# Fitting a minibinder to a Flavobacterium DUF4292 protein

This site asks one small protein to suit two kinds of chemistry. A target helix presents a greasy run of leucine, isoleucine and phenylalanine, while the strands and loops mix aromatic rings with charged and polar groups. A binder has to cover the nonpolar surfaces without stranding polar groups that would otherwise be bonded to water.

The target is a DUF4292 domain-containing protein from Flavobacterium: MKSKILIIAFTLLFTLISCKGEKDNILNPENTLKDEKKNEFFSVEMSVICTREDNFAVYYTEDGTINFTGEKAIWSGVLGQEGSQKVMFNFPEDVIPTHIRFDLGFNKEQGDITVEKFKLDYYGKSFEAKGSDFLKYFIQNDSVKTEINEVNGTITILKNPKGFSPPFYYPHQALLDEISKITN

The starting design is a 66-residue minibinder: SDEEAQRHLDFINSQLVQNGLPTVTKEQFRKFFEKYIVKEGLQFKGNLSKEQLKAVLKAIEEAEKE

Co-folded model of the target and the binder:
Amino acid sequence: MKSKILIIAFTLLFTLISCKGEKDNILNPENTLKDEKKNEFFSVEMSVICTREDNFAVYYTEDGTINFTGEKAIWSGVLGQEGSQKVMFNFPEDVIPTHIRFDLGFNKEQGDITVEKFKLDYYGKSFEAKGSDFLKYFIQNDSVKTEINEVNGTITILKNPKGFSPPFYYPHQALLDEISKITN
Amino acid sequence: SDEEAQRHLDFINSQLVQNGLPTVTKEQFRKFFEKYIVKEGLQFKGNLSKEQLKAVLKAIEEAEKE
Repeated sequence: MKSKILIIAFTLLFTLISCKGEKDNILNPENTLKDEKKNEFFSVEMSVICTREDNFAVYYTEDGTINFTGEKAIWSGVLGQEGSQKVMFNFPEDVIPTHIRFDLGFNKEQGDITVEKFKLDYYGKSFEAKGSDFLKYFIQNDSVKTEINEVNGTITILKNPKGFSPPFYYPHQALLDEISKITN
Repeated sequence: SDEEAQRHLDFINSQLVQNGLPTVTKEQFRKFFEKYIVKEGLQFKGNLSKEQLKAVLKAIEEAEKE
């Protein structure tokens, strides 16, 4: 009885977890119209090395506060691979954030995550930083202990015996200043 | 934990909105979260298709009725 329920749930939900982004459009836009001035919305790009599949998020506010809510969050799937990948967080039309929060995902088996660089874009204006400068732009929080290697931008998620708490990083003043520069 | 449940809810609702599907409340999501994510160890990895999201909505509805 119980194993039959487990098998049904596993089968149903196993098909739900296989979205790797293999759904390529071979007709993909390598030779289509470039997204030149059409990329006017705010976006965050994270160049990362992440060895286990996950979902990262960028939460945002538009009101000058750190009162982040789930309705204002951009989620992006992350491949588990050995090489670098670009993780994009494309904001909705007409959103001009004042604050952003970077959230790691909820894969409890996640290994080290290396942020190689990150980039903000808005209407052709951009700001880019090396991952080794992560703590200049993001606040190391205490809800889930992490260690950040300031030489190469590698984040190590420390185990929490009281249970899993998704790591996240509030913006440092320097990041708020860079957001303001490209959105004003 | 409640924070973990909220994170999963935020993800699912974001995926639902992106696919033009109705969102769910934390109350509607709670039994699904406890049954499948906590008890069965389901993990969402990567973006979900509209078809996958419809299956999730159905499972949320069924779990809510239990």

Every structure and outcome here is a computed prediction, with no affinity measurement behind it. Each round makes one mutation in the binder and compares the result with the best design so far.

## Round 1: R7Y

R7Y scores below the starting design. Arg7, in the binder's first helix, lies against the target's Trp75, Phe106 and Pro166, forms a salt bridge with Asp103 and hydrogen-bonds to the Pro166 backbone. Tyrosine keeps the packing, but its only polar link is a neutral hydrogen bond to Asp103, and the binder shifts. The lost charge pairing may be the cost, so arginine stays.

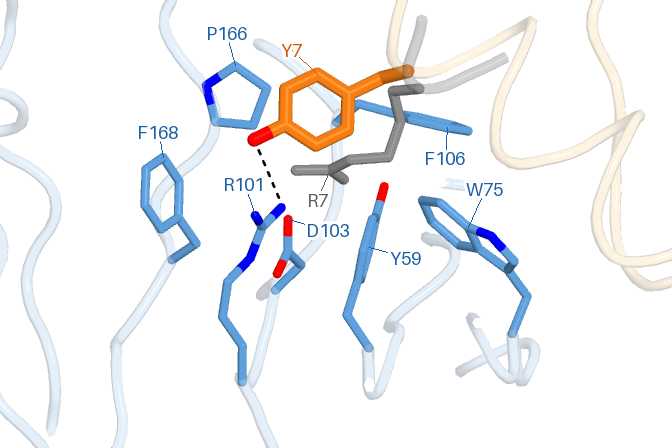
R7Y near the target's Trp75, Asp103 and Phe106, with the old side chain gray, the new one orange and target residues blue. Dashes in these pictures mark polar contacts in a single prediction; only those that persist from model to model count as bonds in the text.

## Round 2: Q43K

With Q43K, the design scores above the start and becomes the best so far. This loop position hardly meets the target: glutamine grazes Asn107, and lysine grazes Ile17. The binder resettles, bringing its Ser14 against target Ala73, its Val17 against target Glu71, and its Gln18 into a hydrogen bond with the Ala73 backbone. Any benefit is probably indirect, since the lysine itself touches so little.

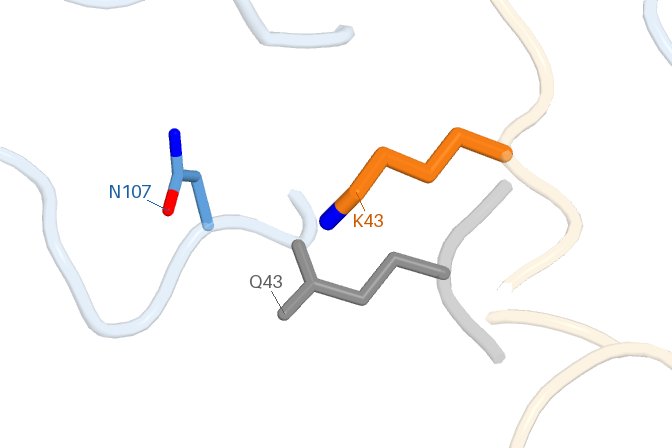
Q43K with the target's Asn107.

## Round 3: V17A

V17A scores below the Q43K design. Both side chains rest against the target's Glu71 from the first helix, but alanine has two fewer carbons to offer. Thinner packing plausibly explains the drop, and valine is kept.

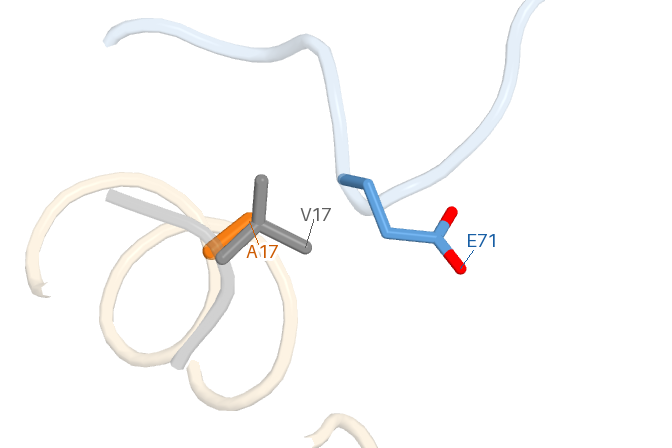
V17A beside the target's Glu71.

## Round 4: N47A

N47A scores about level with the best design so far and is not adopted. The binder's loop loses a hydrogen bond to the target's Trp75 backbone, while a shift brings binder Phe11 against target Asn55. Either the bond is worth little or the new packing offsets it.

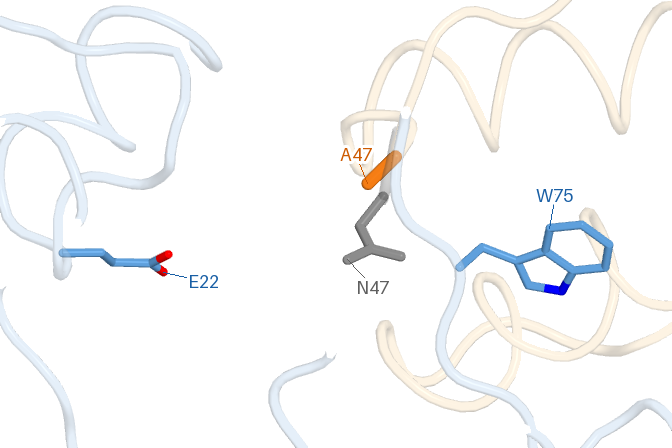
N47A with the target's Glu22 and Trp75.

## Round 5: Q52F

Q52F scores far below the best design so far. Gln52, in the third helix, only brushes the target's Phe14 and Ser18, whereas phenylalanine packs against Phe14 and Ile17. However, the binder moves, losing Ser14's contact with target Ala73 and the hydrogen bonds from its Gln18 and Asn47. The ring seems to gain local packing at the expense of the wider fit.

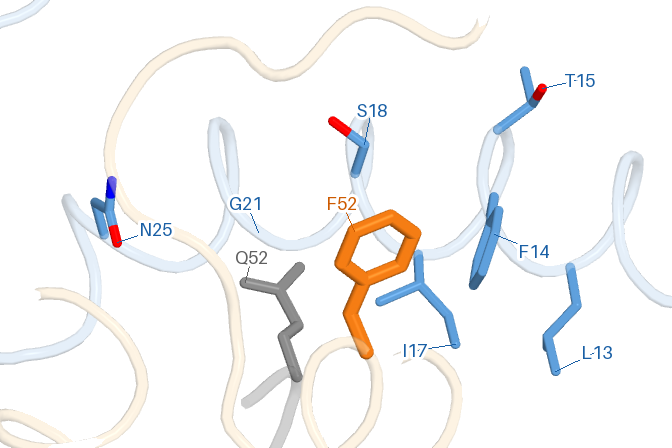
Q52F near the target's Phe14, Ile17 and Ser18.

## Round 6: R7Y

Made on the Q43K design, R7Y scores above it and is carried forward. In this pose, Arg7 pairs with the target's Asp103 but also sits near the like charge of Arg101. Tyrosine removes that repulsion, hydrogen-bonds to Asp103 and packs against Trp75, Gly105, Phe106 and Pro166. Binder Phe11 also regains target Asn55.

The starting pose showed no such close approach of like charges, which may be why the same mutation fared differently in round 1.

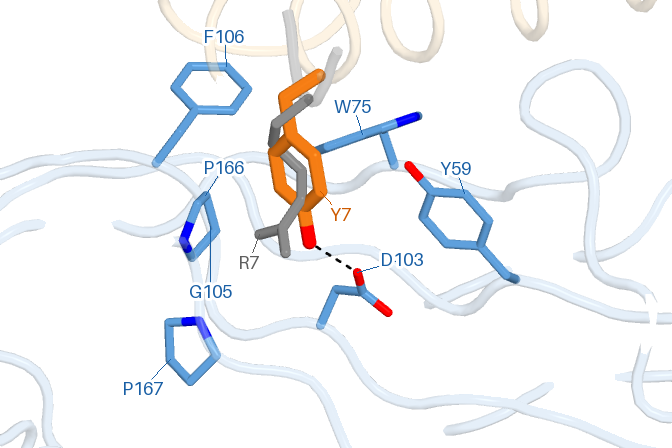
R7Y among the target's Trp75, Asp103, Gly105, Phe106 and Pro166.

## Round 7: Y7F

Y7F scores below the Q43K+R7Y design. Phenylalanine touches the same target residues but has no hydroxyl to bond with Asp103. This clean comparison suggests that a ring beside that carboxylate needs to bring a hydrogen-bond donor, so tyrosine remains.

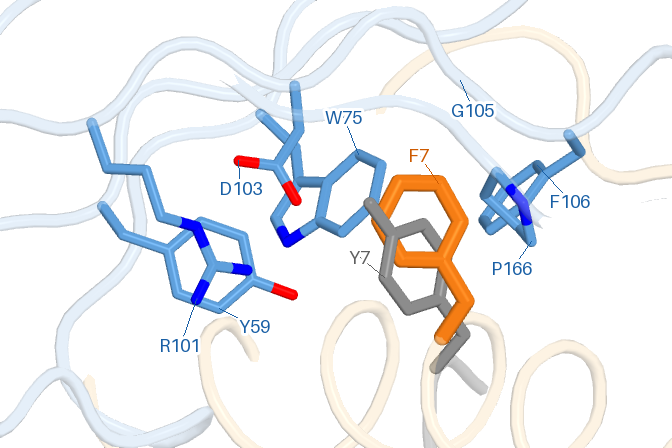
Y7F with the target's Trp75, Arg101, Asp103 and Phe106.

## Round 8: T23V

The score is essentially unchanged by T23V, and threonine stays. Valine preserves this loop residue's packing against the target's Glu71 but cannot hydrogen-bond to it. The binder shifts, and its Leu42 leaves target Phe14. Unlike the hydroxyl at position 7, this one appears dispensable.

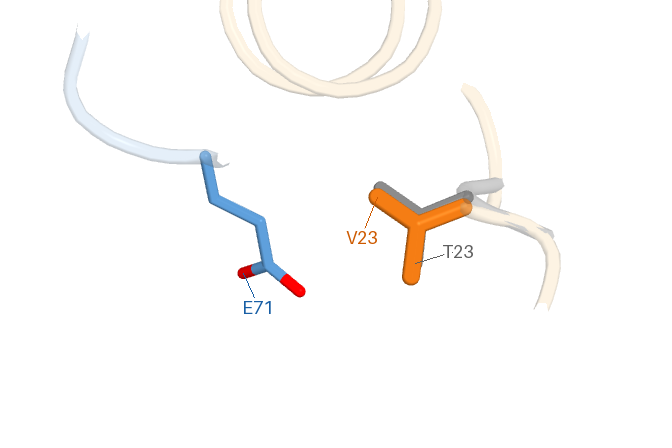
T23V beside the target's Glu71.

## Round 9: A55E

A55E scores neither above nor below the best design so far, which stands. Ala55, in the third helix, skims the target's Phe10 and Leu13. Glutamate makes no lasting contact, presumably keeping its charge in water.

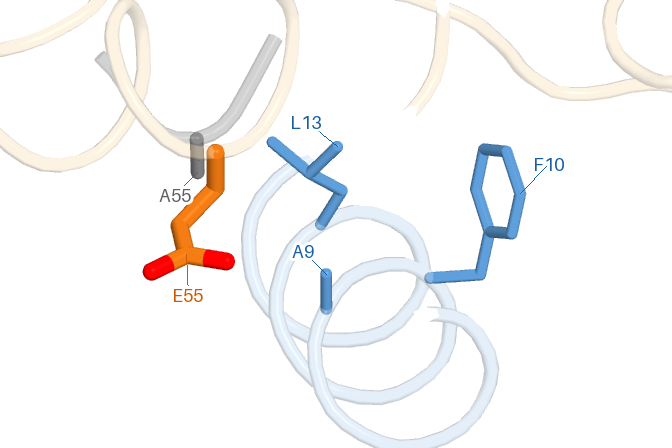
A55E near the target's Ala9, Phe10 and Leu13.

## Round 10: Q52M

Q52M scores below the best design so far and is dropped. Gln52 now packs against the target's Ile17, while methionine only skims Leu12 and Leu13. As the binder moves, its Leu42 loses target Phe14 and its Asn47 loses the bond to target Trp75. Even a flexible hydrophobic replacement seems to unsettle the fit here.

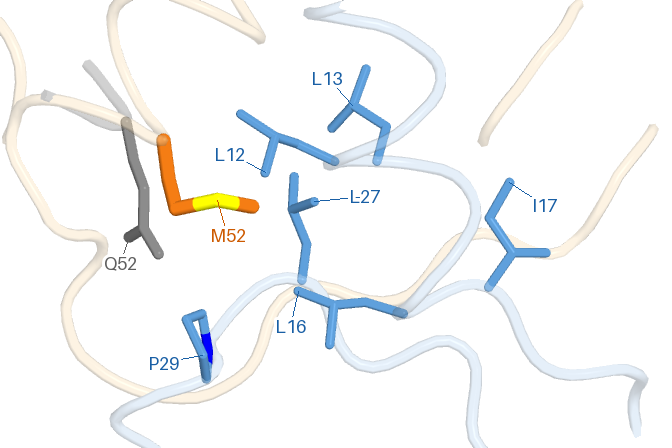
Q52M with the target's Leu12, Leu13 and Ile17.

## Round 11: A55K

A55K scores on a par with the best design so far, so alanine is retained. Lysine makes only glancing contact with the target's Leu13. With either charge tolerated, binder position 55 looks peripheral.

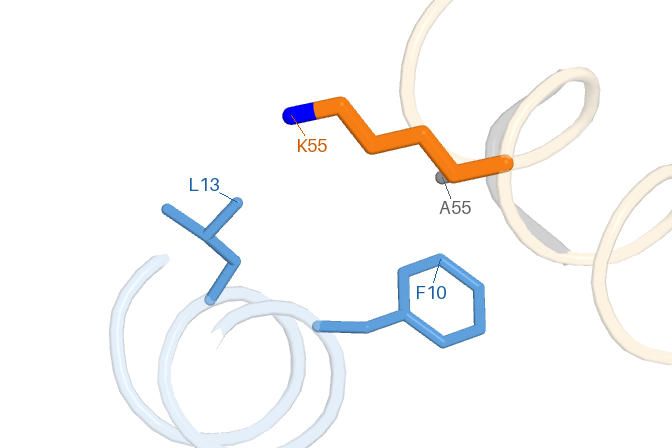
A55K near the target's Phe10 and Leu13.

## Round 12: E61D

E61D leaves the score about where it was and is set aside. Neither acid has a steady target contact from this spot in the third helix. Elsewhere, binder Lys45 picks up target Asn25, to no evident benefit.

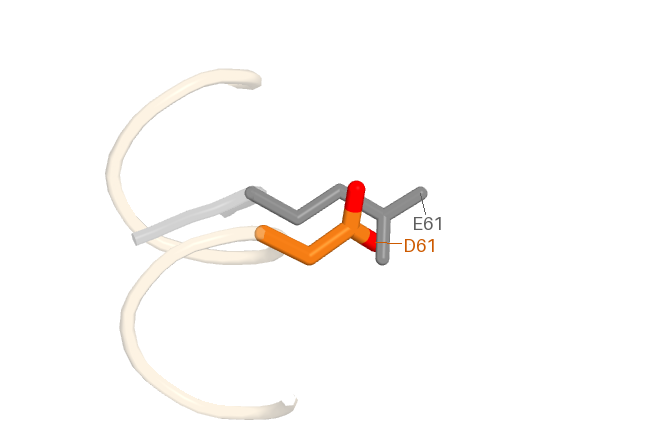
E61D, with no target residue close enough to draw.

## Round 13: Q52F

On the Q43K+R7Y design, Q52F again scores far below its parent. Glutamine rests against the target's Ile17, but with phenylalanine the prediction finds no reliable placement for the binder, so the new contacts cannot be interpreted. Glutamine stays, having outscored this bulky ring in both backgrounds.

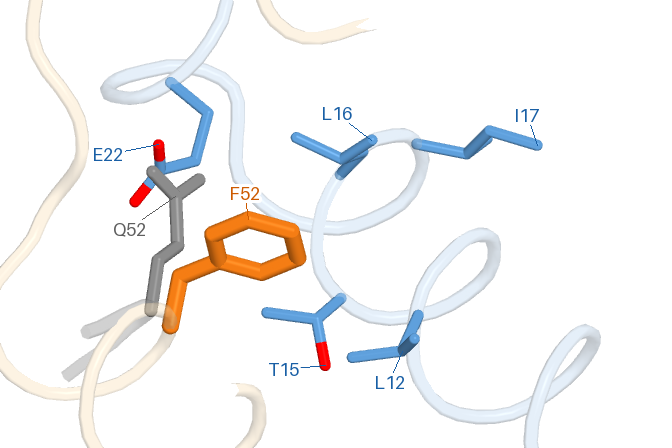
Q52F near the target's Thr15, Leu16 and Ile17.

## Round 14: E3D

E3D roughly ties with the best design so far and is not kept. At the start of the first helix, both acids hydrogen-bond to the target's Ser165, so the shorter reach apparently suffices.

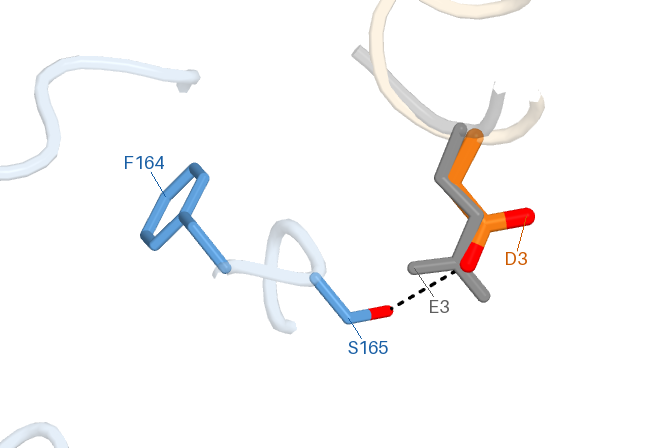
E3D with the target's Phe164 and Ser165.

## Round 15: E62D

Little happens to the score with E62D, and glutamate remains. The shorter aspartate loses the third helix's contact at this position with the target's Leu6, while a shift brings binder Leu42 against target Leu13. The lost contact may be minor or compensated.

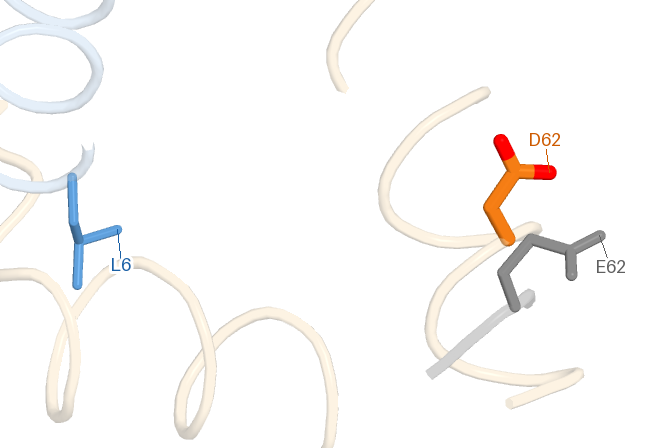
E62D near the target's Leu6.

## Round 16: Q18Y

Q18Y scores far below the best design so far. From the first helix, Gln18 hydrogen-bonds to the backbone of the target's Ala73. Tyrosine gives up that bond and lies against target Pro92 instead. A slim amide probably suits this strand backbone better than a large ring, so glutamine is kept.

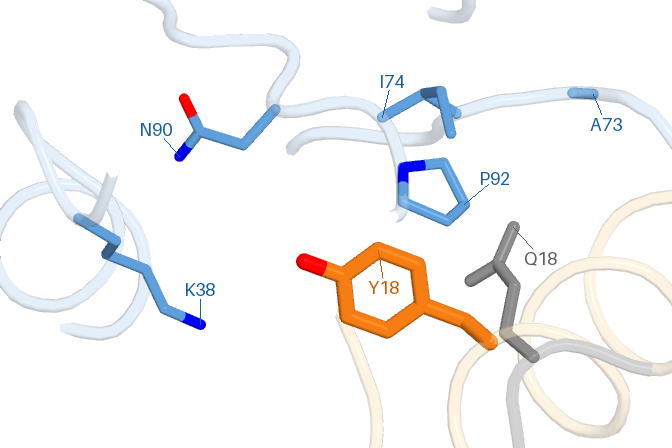
Q18Y with the target's Ala73, Ile74 and Pro92.

## Round 17: K45G

K45G scores far below the best design so far, so lysine stays. In the binder's loop, Lys45 packs against the target's Ser18 and Glu53 and forms a salt bridge with the latter. With glycine, no dependable binding pose emerges. Lost packing, lost charge pairing and a floppier loop could all contribute, and this mutation cannot separate them.

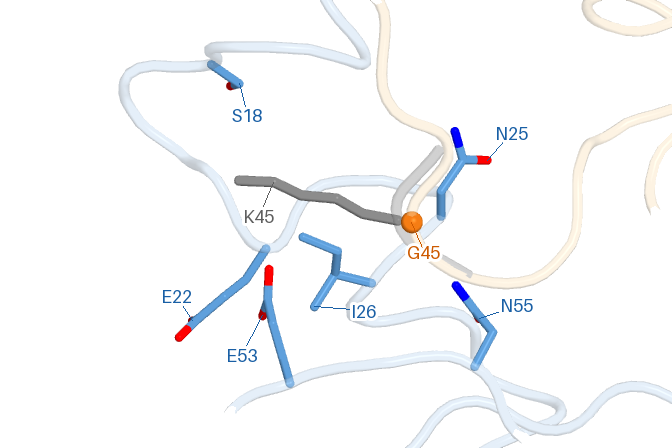
K45G near the target's Ser18, Glu53 and Asn55.

## What this target wants from a binder

The best design overall is Q43K+R7Y, which scores far above the start and has a confidently predicted interface: SDEEAQYHLDFINSQLVQNGLPTVTKEQFRKFFEKYIVKEGLKFKGNLSKEQLKAVLKAIEEAEKE

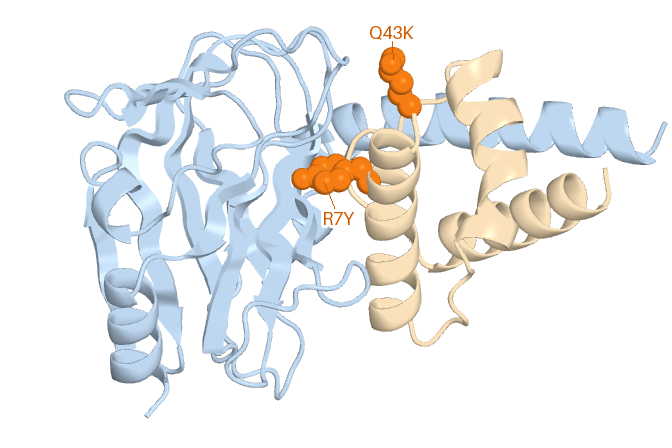
The final complex, with the target pale blue, the binder pale orange and the side chains that differ from the start as orange spheres.

The predictions favor a first helix that combines packing with well-placed polar groups. With Lys43 present, binder position 7 does best as tyrosine, covering the target's Trp75 and Phe106 while bonding to Asp103. Valine is preferred to alanine at binder position 17, and Gln18 supplies an amide for the target's Ala73 backbone. Binder Phe11 adds aromatic packing, and binder Asp10 bonds to target Tyr59, though neither was varied.

In the binder's loop, the predictions favor Lys43, for reasons the contacts leave unclear, and Lys45 opposite target Glu53. The backbones of binder Phe44 and Gly46 bond to target Asn55. The target's greasy Phe10 and Phe14 are covered by the binder's Phe32, Tyr36, Leu42, Phe44, Leu48, Val56 and Ala59, all untested by mutation.

The changes to avoid, by these predictions, are phenylalanine or methionine in place of binder Gln52, tyrosine at 18, glycine at 45 and loss of the hydroxyl at 7. Binder positions 3, 23, 47, 55, 61 and 62 tolerate the substitutions tried but gain nothing from them.